# Reshaping an antibody against a FAM102A-like protein

The target was a FAM102A-like protein from a bilaterian animal, possibly just one domain of it. The site considered here combined strands rich in lysine and arginine with loops carrying glycines, aspartates and hydrophobic residues.

Target sequence: MKKKRFKFQVNFSLEELSSVPFVNGIIFSKVRLLDGGGFSDISTREEVNNHRVKWNTKFCFHCKMSANASTGILDPCMCRVSVRK

The binder was an antibody Fv, with heavy (HC) and light (LC) chains each numbered sequentially rather than by an antibody scheme.

Starting sequences: VH: EVQLQESGPSLVKPSQTLSLTCSVTGDSDDVLEVSWIRKFPGNKLEYMGYIDTKGDTEYHPSLKSRISITRDTSKNQYYLQLNSVTTEDTATYYCARRGLDYWGQGTSVTVSS VL: DIVLTQSPATLSVTPGDSVSLSCRASQSVGSFLHWYQQKSHESPRLLIKYASRLESGIPSRFSGSGSGTDFTLSINSVETEDFGMYFCQQQYSEVSTFGGGTKLEIK

Predicted complex (target, then binder):
Amino acid sequence: MKKKRFKFQVNFSLEELSSVPFVNGIIFSKVRLLDGGGFSDISTREEVNNHRVKWNTKFCFHCKMSANASTGILDPCMCRVSVRK
Amino acid sequence: EVQLQESGPSLVKPSQTLSLTCSVTGDSDDVLEVSWIRKFPGNKLEYMGYIDTKGDTEYHPSLKSRISITRDTSKNQYYLQLNSVTTEDTATYYCARRGLDYWGQGTSVTVSS
Amino acid sequence: DIVLTQSPATLSVTPGDSVSLSCRASQSVGSFLHWYQQKSHESPRLLIKYASRLESGIPSRFSGSGSGTDFTLSINSVETEDFGMYFCQQQYSEVSTFGGGTKLEIK
């Protein structure tokens, strides 16, 4: 019946993208928290090399998540990673 | 816990700029991303765009050339500008936070000569 | 652009009936599909997020199902307060879109 909200620190590492469908260009990723908070940030802008991009970008943010009091199971918290030009 | 309220003119002439304000109140622990949505006569909803916590925006492609969403974080206010309006822009305008779980009450705007 | 097609456009029922509302996406949106209710002179109210997750405070007679392109909102035993408009919304793309709505009205 009662839900409690818990605050978590999230350490998210965006390392690399493989099998990129093109051989050159500069791309970045936007990381956006959809639930539990309003985190949004971008990776570095990196060149495609051998169909791969390495960002090695770390993000630290908080996420508030609710738990079902009877099961103890946390509600999911969604995060979007979008790859951009 | 979070409350949003739209304000601005209810009547705008064609070719002018529509300017609306969304005032947000509530628990400051909630970092807000604000979206603008409008409802046309005939109950069609259109997602106009959003401004994120870093101040970056994304807009509906059909509006991109004439829309601007901005904010003043010191006032917890978010702004919509829509340039060069026509009668097709007559709608009820809403602001909402991320996830669209909290909506303002809406403000009706008529574009007419 | 991701187009959401809701059907039927209007659904006339008697209180106590159980109903299902359809939302079909023009391309896969995974589970990033939300459902809203809007009554006359009110703002939209979130019912279901991520296809099947019931929002806090929403009666359990509401449920959602589906993934990809085909989604259903179900109301088990419609009550008089349930009449109004129902919209689906996809959040798969950065700029969201809404379906055209289904009007639930009393028979």
């Amino acid at each position: 019946m009662k839900k409690k909200r818990f605050k978590f620190q999230v350490n998210f590492s965006l390392e690399e993208l493989s099998s990129v469908p093109f051989v050159n260009g500069i791309i970045f990723s936007k990381v956006r928290l959809l639930d539990g908070g309003g985190f949004s940030d971008i990776s570095t802008r990196e060149e495609v090399n051998n169909h791969r991009v390495k960002w090695n970008t770390k993000f630290c943010f908080h996420c508030k998540m609710s738990a079902n009091a009877s099961t103890g199971i946390l509600d999911p918290c969604m995060c979007r990673v979008s790859v951009r030009k | 816990e979070v409350q949003l309220q739209e304000s601005g003119p209810s009547l705008v002439k064609p070719s002018q700029t529509l300017s609306l304000t969304c005032s947000v109140t509530g628990d400051s622990d909630d970092v807000l991303e604000v979206s603008w949505i409008r409802k046309f006569p005939g109950n069609k909803l259109e997602y106009m765009g959003y401004i994120d916590t870093k101040g970056d925006t994304e807009y509906h492609p059909s509006l991109k050339s004439r829309i601007s969403i901005t904010r003043d974080t010191s006032k917890n206010q978010y702004y919509l500008q829509l340039n060069s309006v026509t009668t097709e822009d007559t709608a009820t305008y809403y602001c909402a936070r991320r996830g669209l779980d909290y909506w303002g009450q809406g403000t009706s705007v008529t574009v007419s000569s | 652009d991701i187009v959401l097609t809701q059907s039927p456009a209007t659904l006339s029922v008697t209180p106590g009936d159980s109903v299902s509302l359809s939302c079909r996406a023009s391309q896969s949106v995974g589970s990033f599909l939300h459902w809203y209710q809007q009554k006359s002179h009110e703002s939209p109210r979130l019912l279901i997020k991520y296809a099947s997750r019931l929002e806090s405070g929403i009666p359990s007679r509401f449920s959602g199902s589906g993934s990809g392109t085909d989604f259903t909102l179900s109301i088990n035993s419609v009550e008089t307060e349930d009449f109004g408009m129902y919209f689906c919304q996809q959040q798969y793309s950065e700029v969201s879109t809404f379906g055209g709505g289904t009007k639930l009205e009393i028979k």

Every structure and outcome here was computed, and none was measured at the bench. Each design was built from, and compared with, the best so far, called the working design. At first this was the starting antibody, which the prediction could not place reliably on the target.

## Design 1

Tryptophan went in place of both HC Asp30 and LC Tyr92, and arginine in place of LC Tyr50. None had known contacts. The replacements weakened predicted affinity and were dropped. No dependable pose emerged to explain why.

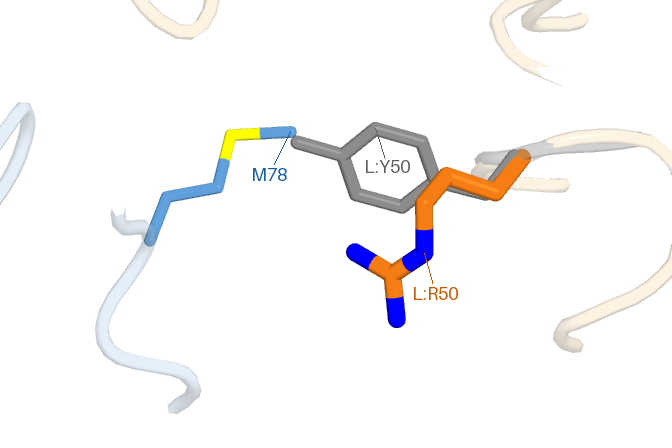
Arginine in place of LC Tyr50 near target Met78, with the old binder overlaid on the new pose (old side chain gray, new orange, target blue). Dashes in these pictures mark polar contacts in a single prediction; the discussion ignores those that don't recur across predictions.

## Design 2

This design had glutamate in place of HC Asp30, glycine in place of HC Glu33 and arginine in place of LC Phe32. It was predicted to bind less strongly and was set aside. Its position remained uncertain, leaving the cause open.

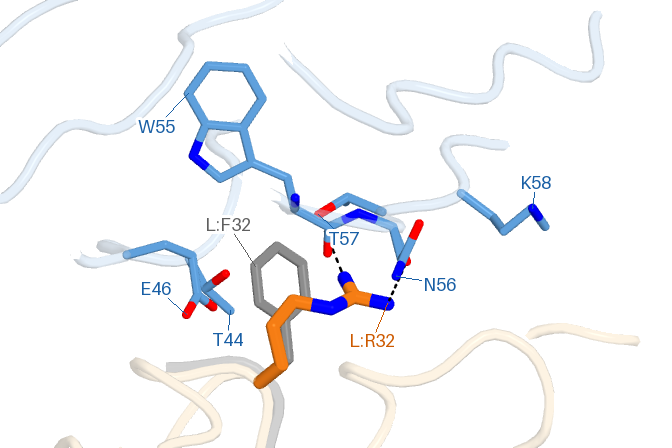
Arginine in place of LC Phe32 near target Glu46, Trp55 and Asn56, with the old binder overlaid on the new pose.

## Design 3

Tyrosine went in place of HC Arg98 and aspartate in place of LC Gln91, one in each chain's third binding loop. In the model, the pair appeared to compromise binding and was discarded. Both made the antibody more negative, but no reliable contacts showed whether that mattered.

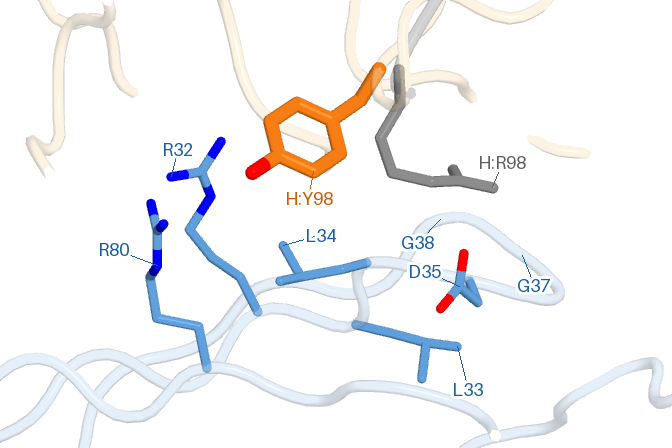
Tyrosine in place of HC Arg98 near target Arg32, Leu34 and Gly37.

## Design 4

With asparagine in place of HC Lys54, glutamate in place of LC Tyr50 and glutamine in place of LC Ser93, the antibody was predicted to bind less tightly. These polar replacements yielded no interpretable interface and were not kept.

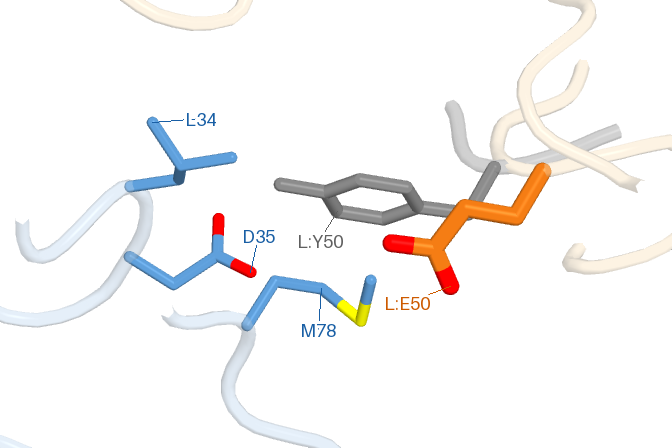
Glutamate in place of LC Tyr50 near target Leu34, Asp35 and Met78.

## Design 5

Next came aspartate in place of HC Lys54, methionine in place of LC Arg53 and leucine in place of LC Ser93. The predicted result was worse binding, so the working design stood. Removing two positive charges had not settled the pose.

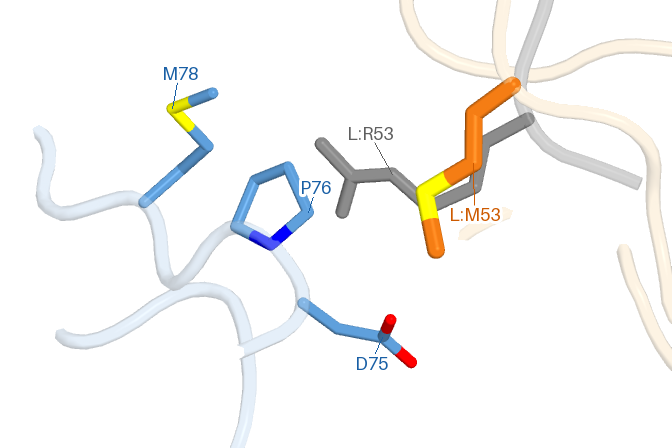
Methionine in place of LC Arg53 near target Asp75, Pro76 and Met78.

## Design 6

Phenylalanine went in place of HC Tyr50, arginine in place of LC Phe32 and isoleucine in place of the framework residue LC Lys49. As modeled, the set impaired binding and was abandoned, again without trustworthy contacts to suggest a reason.

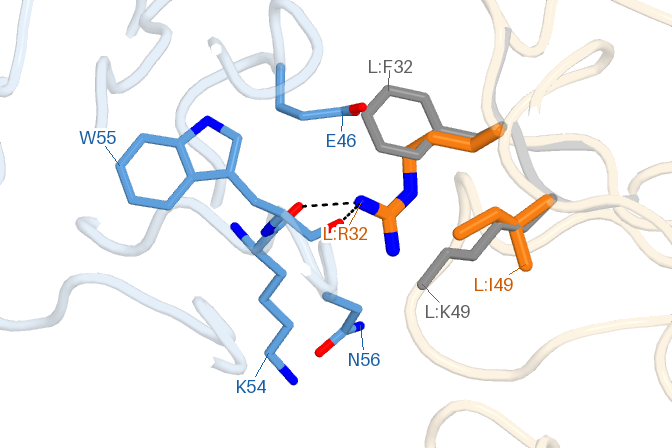
Arginine in place of LC Phe32 and isoleucine in place of LC Lys49 near target Glu46, Lys54 and Trp55, with the old binder overlaid on the new pose.

## Design 7

Valine went in place of LC Arg53 and histidine in place of LC Gln91, neither of which had established contacts. The pair improved predicted affinity and became the working design.

A credible pose now appeared. LC Val53 rested against target Pro76, and LC His91 hydrogen-bonded through its backbone to target Arg80. A compact hydrophobic side chain plausibly suited the proline ring, though the two replacements could not be credited separately.

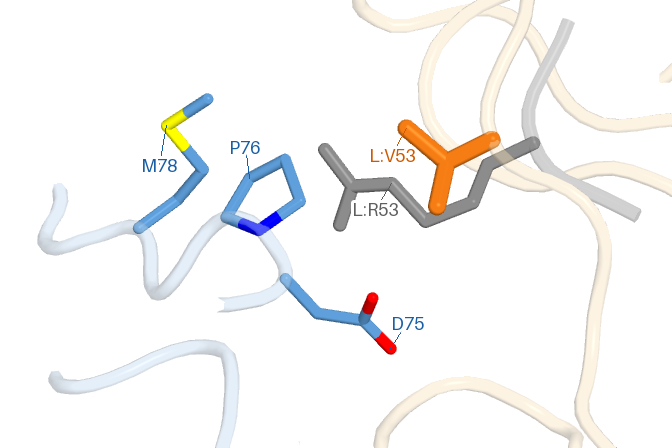
Valine in place of LC Arg53 near target Asp75, Pro76 and Met78.

## Design 8

Arginine went in place of both LC Lys49 and LC Tyr50, and asparagine in place of LC Val53. The lysine had formed a salt bridge with target Asp75. The tyrosine had hydrogen-bonded to target Asp35 and lain against it, Pro76 and Met78, while the valine touched Pro76.

This variant was expected to bind far less strongly and was rejected. The pose became unreliable, perhaps because polar side chains could not cover the proline and methionine as the ring and valine had.

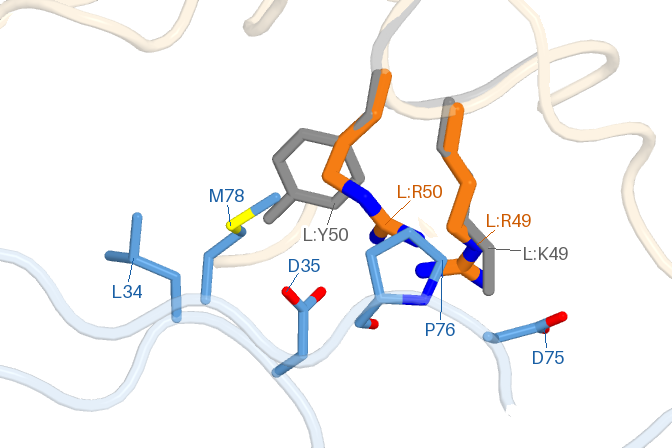
Arginine in place of LC Tyr50 and LC Lys49, overlaid on the earlier pose near target Asp35, Asp75, Pro76 and Met78.

## Design 9

Glutamine went in place of both HC Glu58 and LC Glu94, and tryptophan in place of LC Ser93. HC Glu58 had paired with target Arg84. LC Glu94 had formed salt bridges with target Arg32, Arg80 and Arg84 and a hydrogen bond with Ser82, while LC Ser93 only grazed Arg80.

The changes appeared to compromise modeled binding severely and were discarded. No clear pose survived. Glutamine resembles glutamate but lacks its charge, so the arginine cluster likely lost its partners. The bulky tryptophan may also have interfered.

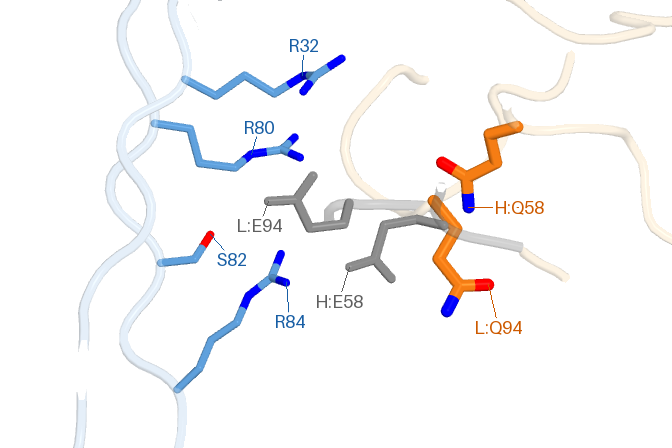
Glutamine in place of LC Glu94 and HC Glu58 near target Arg32, Arg80, Ser82 and Arg84.

## Design 10

Glutamate went in place of HC Asp29, tyrosine in place of HC Leu32 and glycine in place of LC Ser93. The aspartate had paired with target Lys64, the leucine had no consistent partner, and the serine brushed target Arg80.

The antibody was predicted to bind more tightly and became the working design. HC Tyr32 lay against target Gly37 and Gly38, LC Gly93 made a backbone hydrogen bond to target Arg80, and HC Lys54 gained a salt bridge with target Asp41. HC Glu29 had no lasting contact. The flat ring may have suited the exposed glycine backbone, and the new glycine may have eased the approach to Arg80.

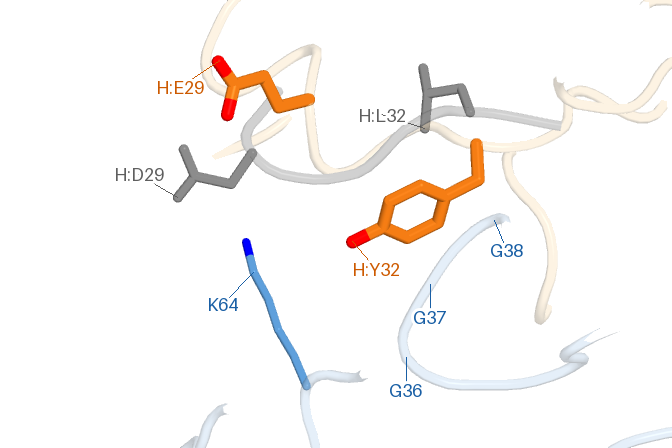
Tyrosine in place of HC Leu32 and glutamate in place of HC Asp29, with target Gly36, Gly37, Gly38 and Lys64.

## Design 11

Aspartate went in place of LC Phe32, which had leaned on target Met78, and alanine in place of LC Ser56, which had skimmed target Met1 and Lys3. The prediction was much worse binding, and neither was kept. The pose was no longer dependable. A carboxylate makes a poor partner for methionine, so losing the ring seemed the likelier cause.

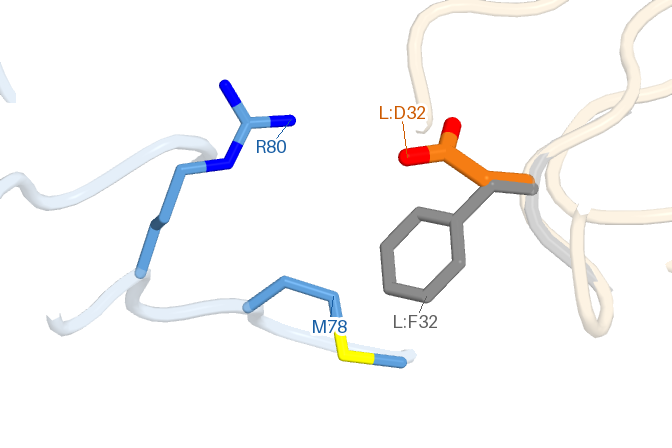
Aspartate in place of LC Phe32, overlaid on the earlier pose near target Met78 and Arg80.

## Design 12

Arginine went in place of HC Tyr50, which had rested on target Arg32, and tyrosine in place of HC Arg98. That arginine had touched target Leu34 and hydrogen-bonded to the backbone of Leu33, Leu34 and Gly37.

The pair appeared to impair binding in the model and was dropped. With the pose unresolved, two explanations were plausible: the new arginine repelled target Arg32, or tyrosine could not reproduce the several backbone bonds.

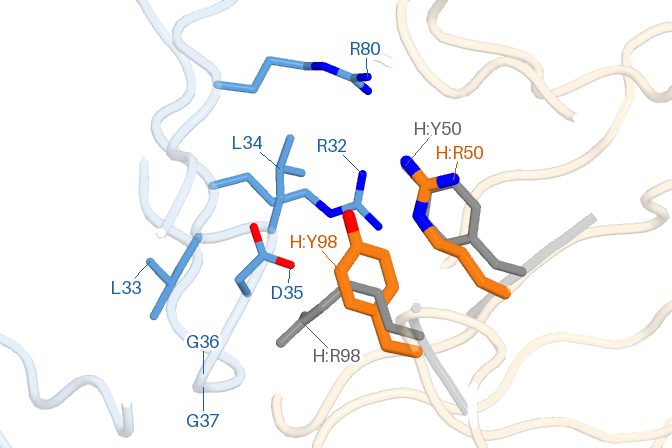
Tyrosine in place of HC Arg98 and arginine in place of HC Tyr50 near target Arg32, Leu33, Leu34 and Gly37.

## Design 13

Tyrosine again went in place of HC Arg98, beside target Leu34, with glutamine in place of LC Tyr92 and aspartate in place of LC Gly93. Both LC residues had bonded to target Arg80 through their backbones.

The set weakened predicted affinity, left the placement uncertain and was rejected. Backbone bonds depend on loop shape, which replacing glycine might have disturbed, though the loss of HC Arg98 could equally have been responsible.

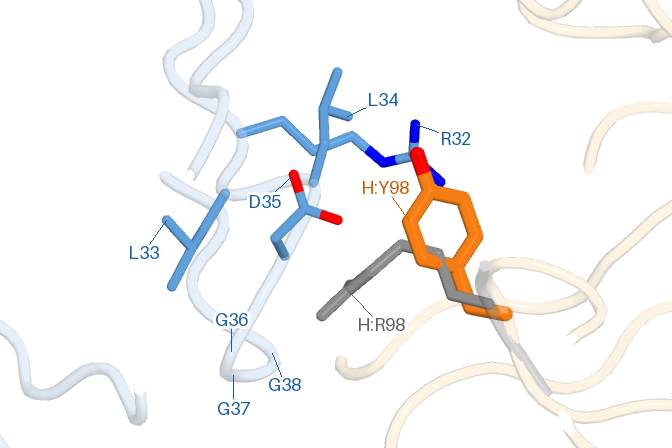
Tyrosine in place of HC Arg98 near target Leu33, Leu34 and Gly37.

## Design 14

Isoleucine went in place of HC Lys54, asparagine in place of LC Lys49 and threonine in place of LC Tyr50. The HC lysine had contacted target Ser40 and Asp41, the LC lysine target Asp75, and the tyrosine target Asp35, Pro76 and Met78.

This variant was predicted to bind far less strongly and was not retained. It had no reliable pose. As in design 8, the LC pair had been disrupted, and the shorter side chains presumably could not reach the same partners.

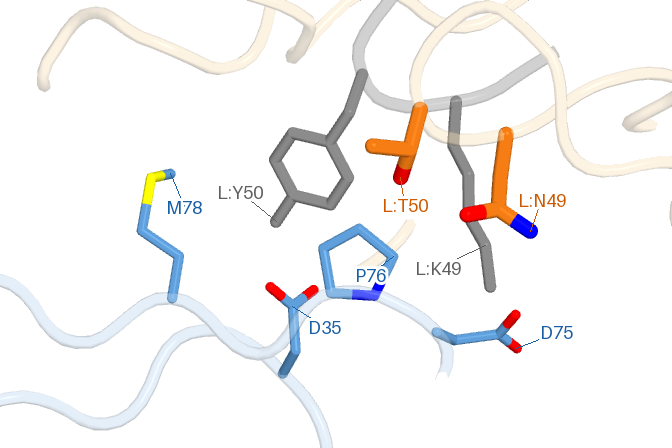
Threonine in place of LC Tyr50 and asparagine in place of LC Lys49 near target Asp35, Asp75, Pro76 and Met78.

## Design 15

Leucine went in place of HC Lys54, and aspartate in place of both HC Leu100 and LC Glu94. The lysine had bonded to the backbone of target Ser40 and paired with Asp41. The glutamate had paired with target Arg32 and Arg80, and HC Leu100 had no regular contact.

The replacements appeared to boost predicted binding greatly and were kept. HC Leu54 sat against target Ser40 and Asp41, LC Asp94 retained only the Arg32 bridge, and HC Asp100 made no stable contact. HC Thr53 gained hydrogen bonds to target Ser40, and HC Gly99 a backbone bond to target Gly36. Meanwhile HC Tyr32 lost target Gly38, and HC Arg98 lost its bonds to target Leu33 and Gly37.

The heavy chain may have settled into a better fit, but the contacts did not fully explain the gain or assign it to one replacement.

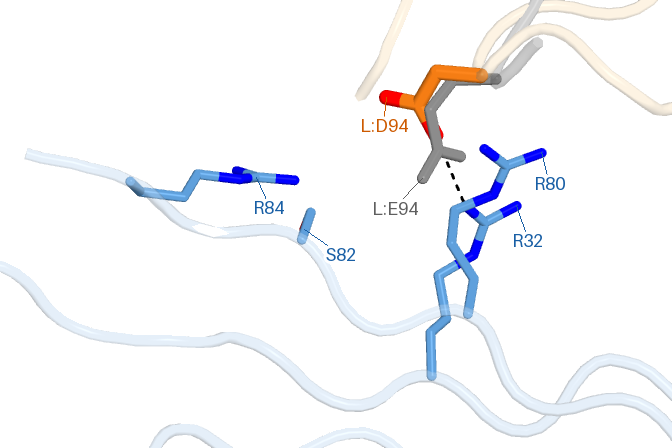
Aspartate in place of LC Glu94 near target Arg32, Arg80, Ser82 and Arg84.

## What the predictions favored

Design 15 was the best overall, combining the replacements from designs 7, 10 and 15. It was predicted to bind far better than the start, with moderate confidence in its interface.

Final sequences: VH: EVQLQESGPSLVKPSQTLSLTCSVTGDSEDVYEVSWIRKFPGNKLEYMGYIDTLGDTEYHPSLKSRISITRDTSKNQYYLQLNSVTTEDTATYYCARRGDDYWGQGTSVTVSS VL: DIVLTQSPATLSVTPGDSVSLSCRASQSVGSFLHWYQQKSHESPRLLIKYASVLESGIPSRFSGSGSGTDFTLSINSVETEDFGMYFCQQHYGDVSTFGGGTKLEIK

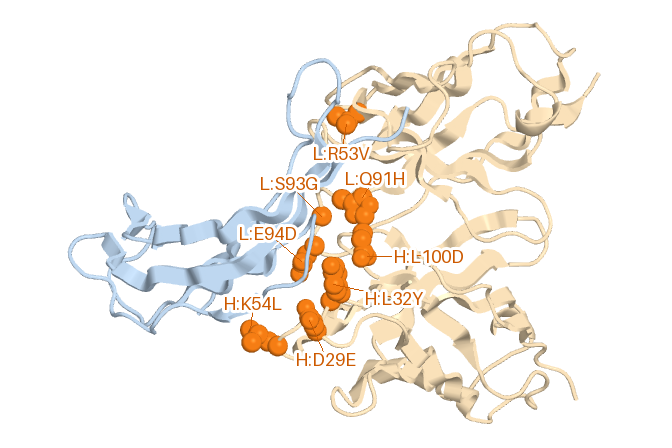
The final complex, with the target pale blue, the binder pale orange and side chains differing from the start as orange spheres.

No replacement was tested alone, so these preferences remained inferences. The predictions favored acids facing the target's basic strands: HC Glu33 and LC Asp94 at Arg32, and HC Asp52 and Asp56 at Lys30. Around target Pro76 and Met78 they favored aromatic or compact hydrophobic side chains, namely LC Phe32, Tyr50 and Val53, with LC Lys49 balancing target Asp75.

Hydrogen bonds and close packing carried much of the rest. The backbone of LC His91, Tyr92 and Gly93 held target Arg80, and glycine was the only replacement at LC position 93 to appear in an improved design. HC Tyr32, Arg98 and Gly99 met the target loop from Leu34 to Gly37, while HC Thr53 and Leu54 covered target Ser40.

The predictions disfavored designs that removed the aromatic rings at LC Phe32 or either Tyr50, neutralized the acid at LC position 94, crowded LC position 93 or put tyrosine in place of HC Arg98.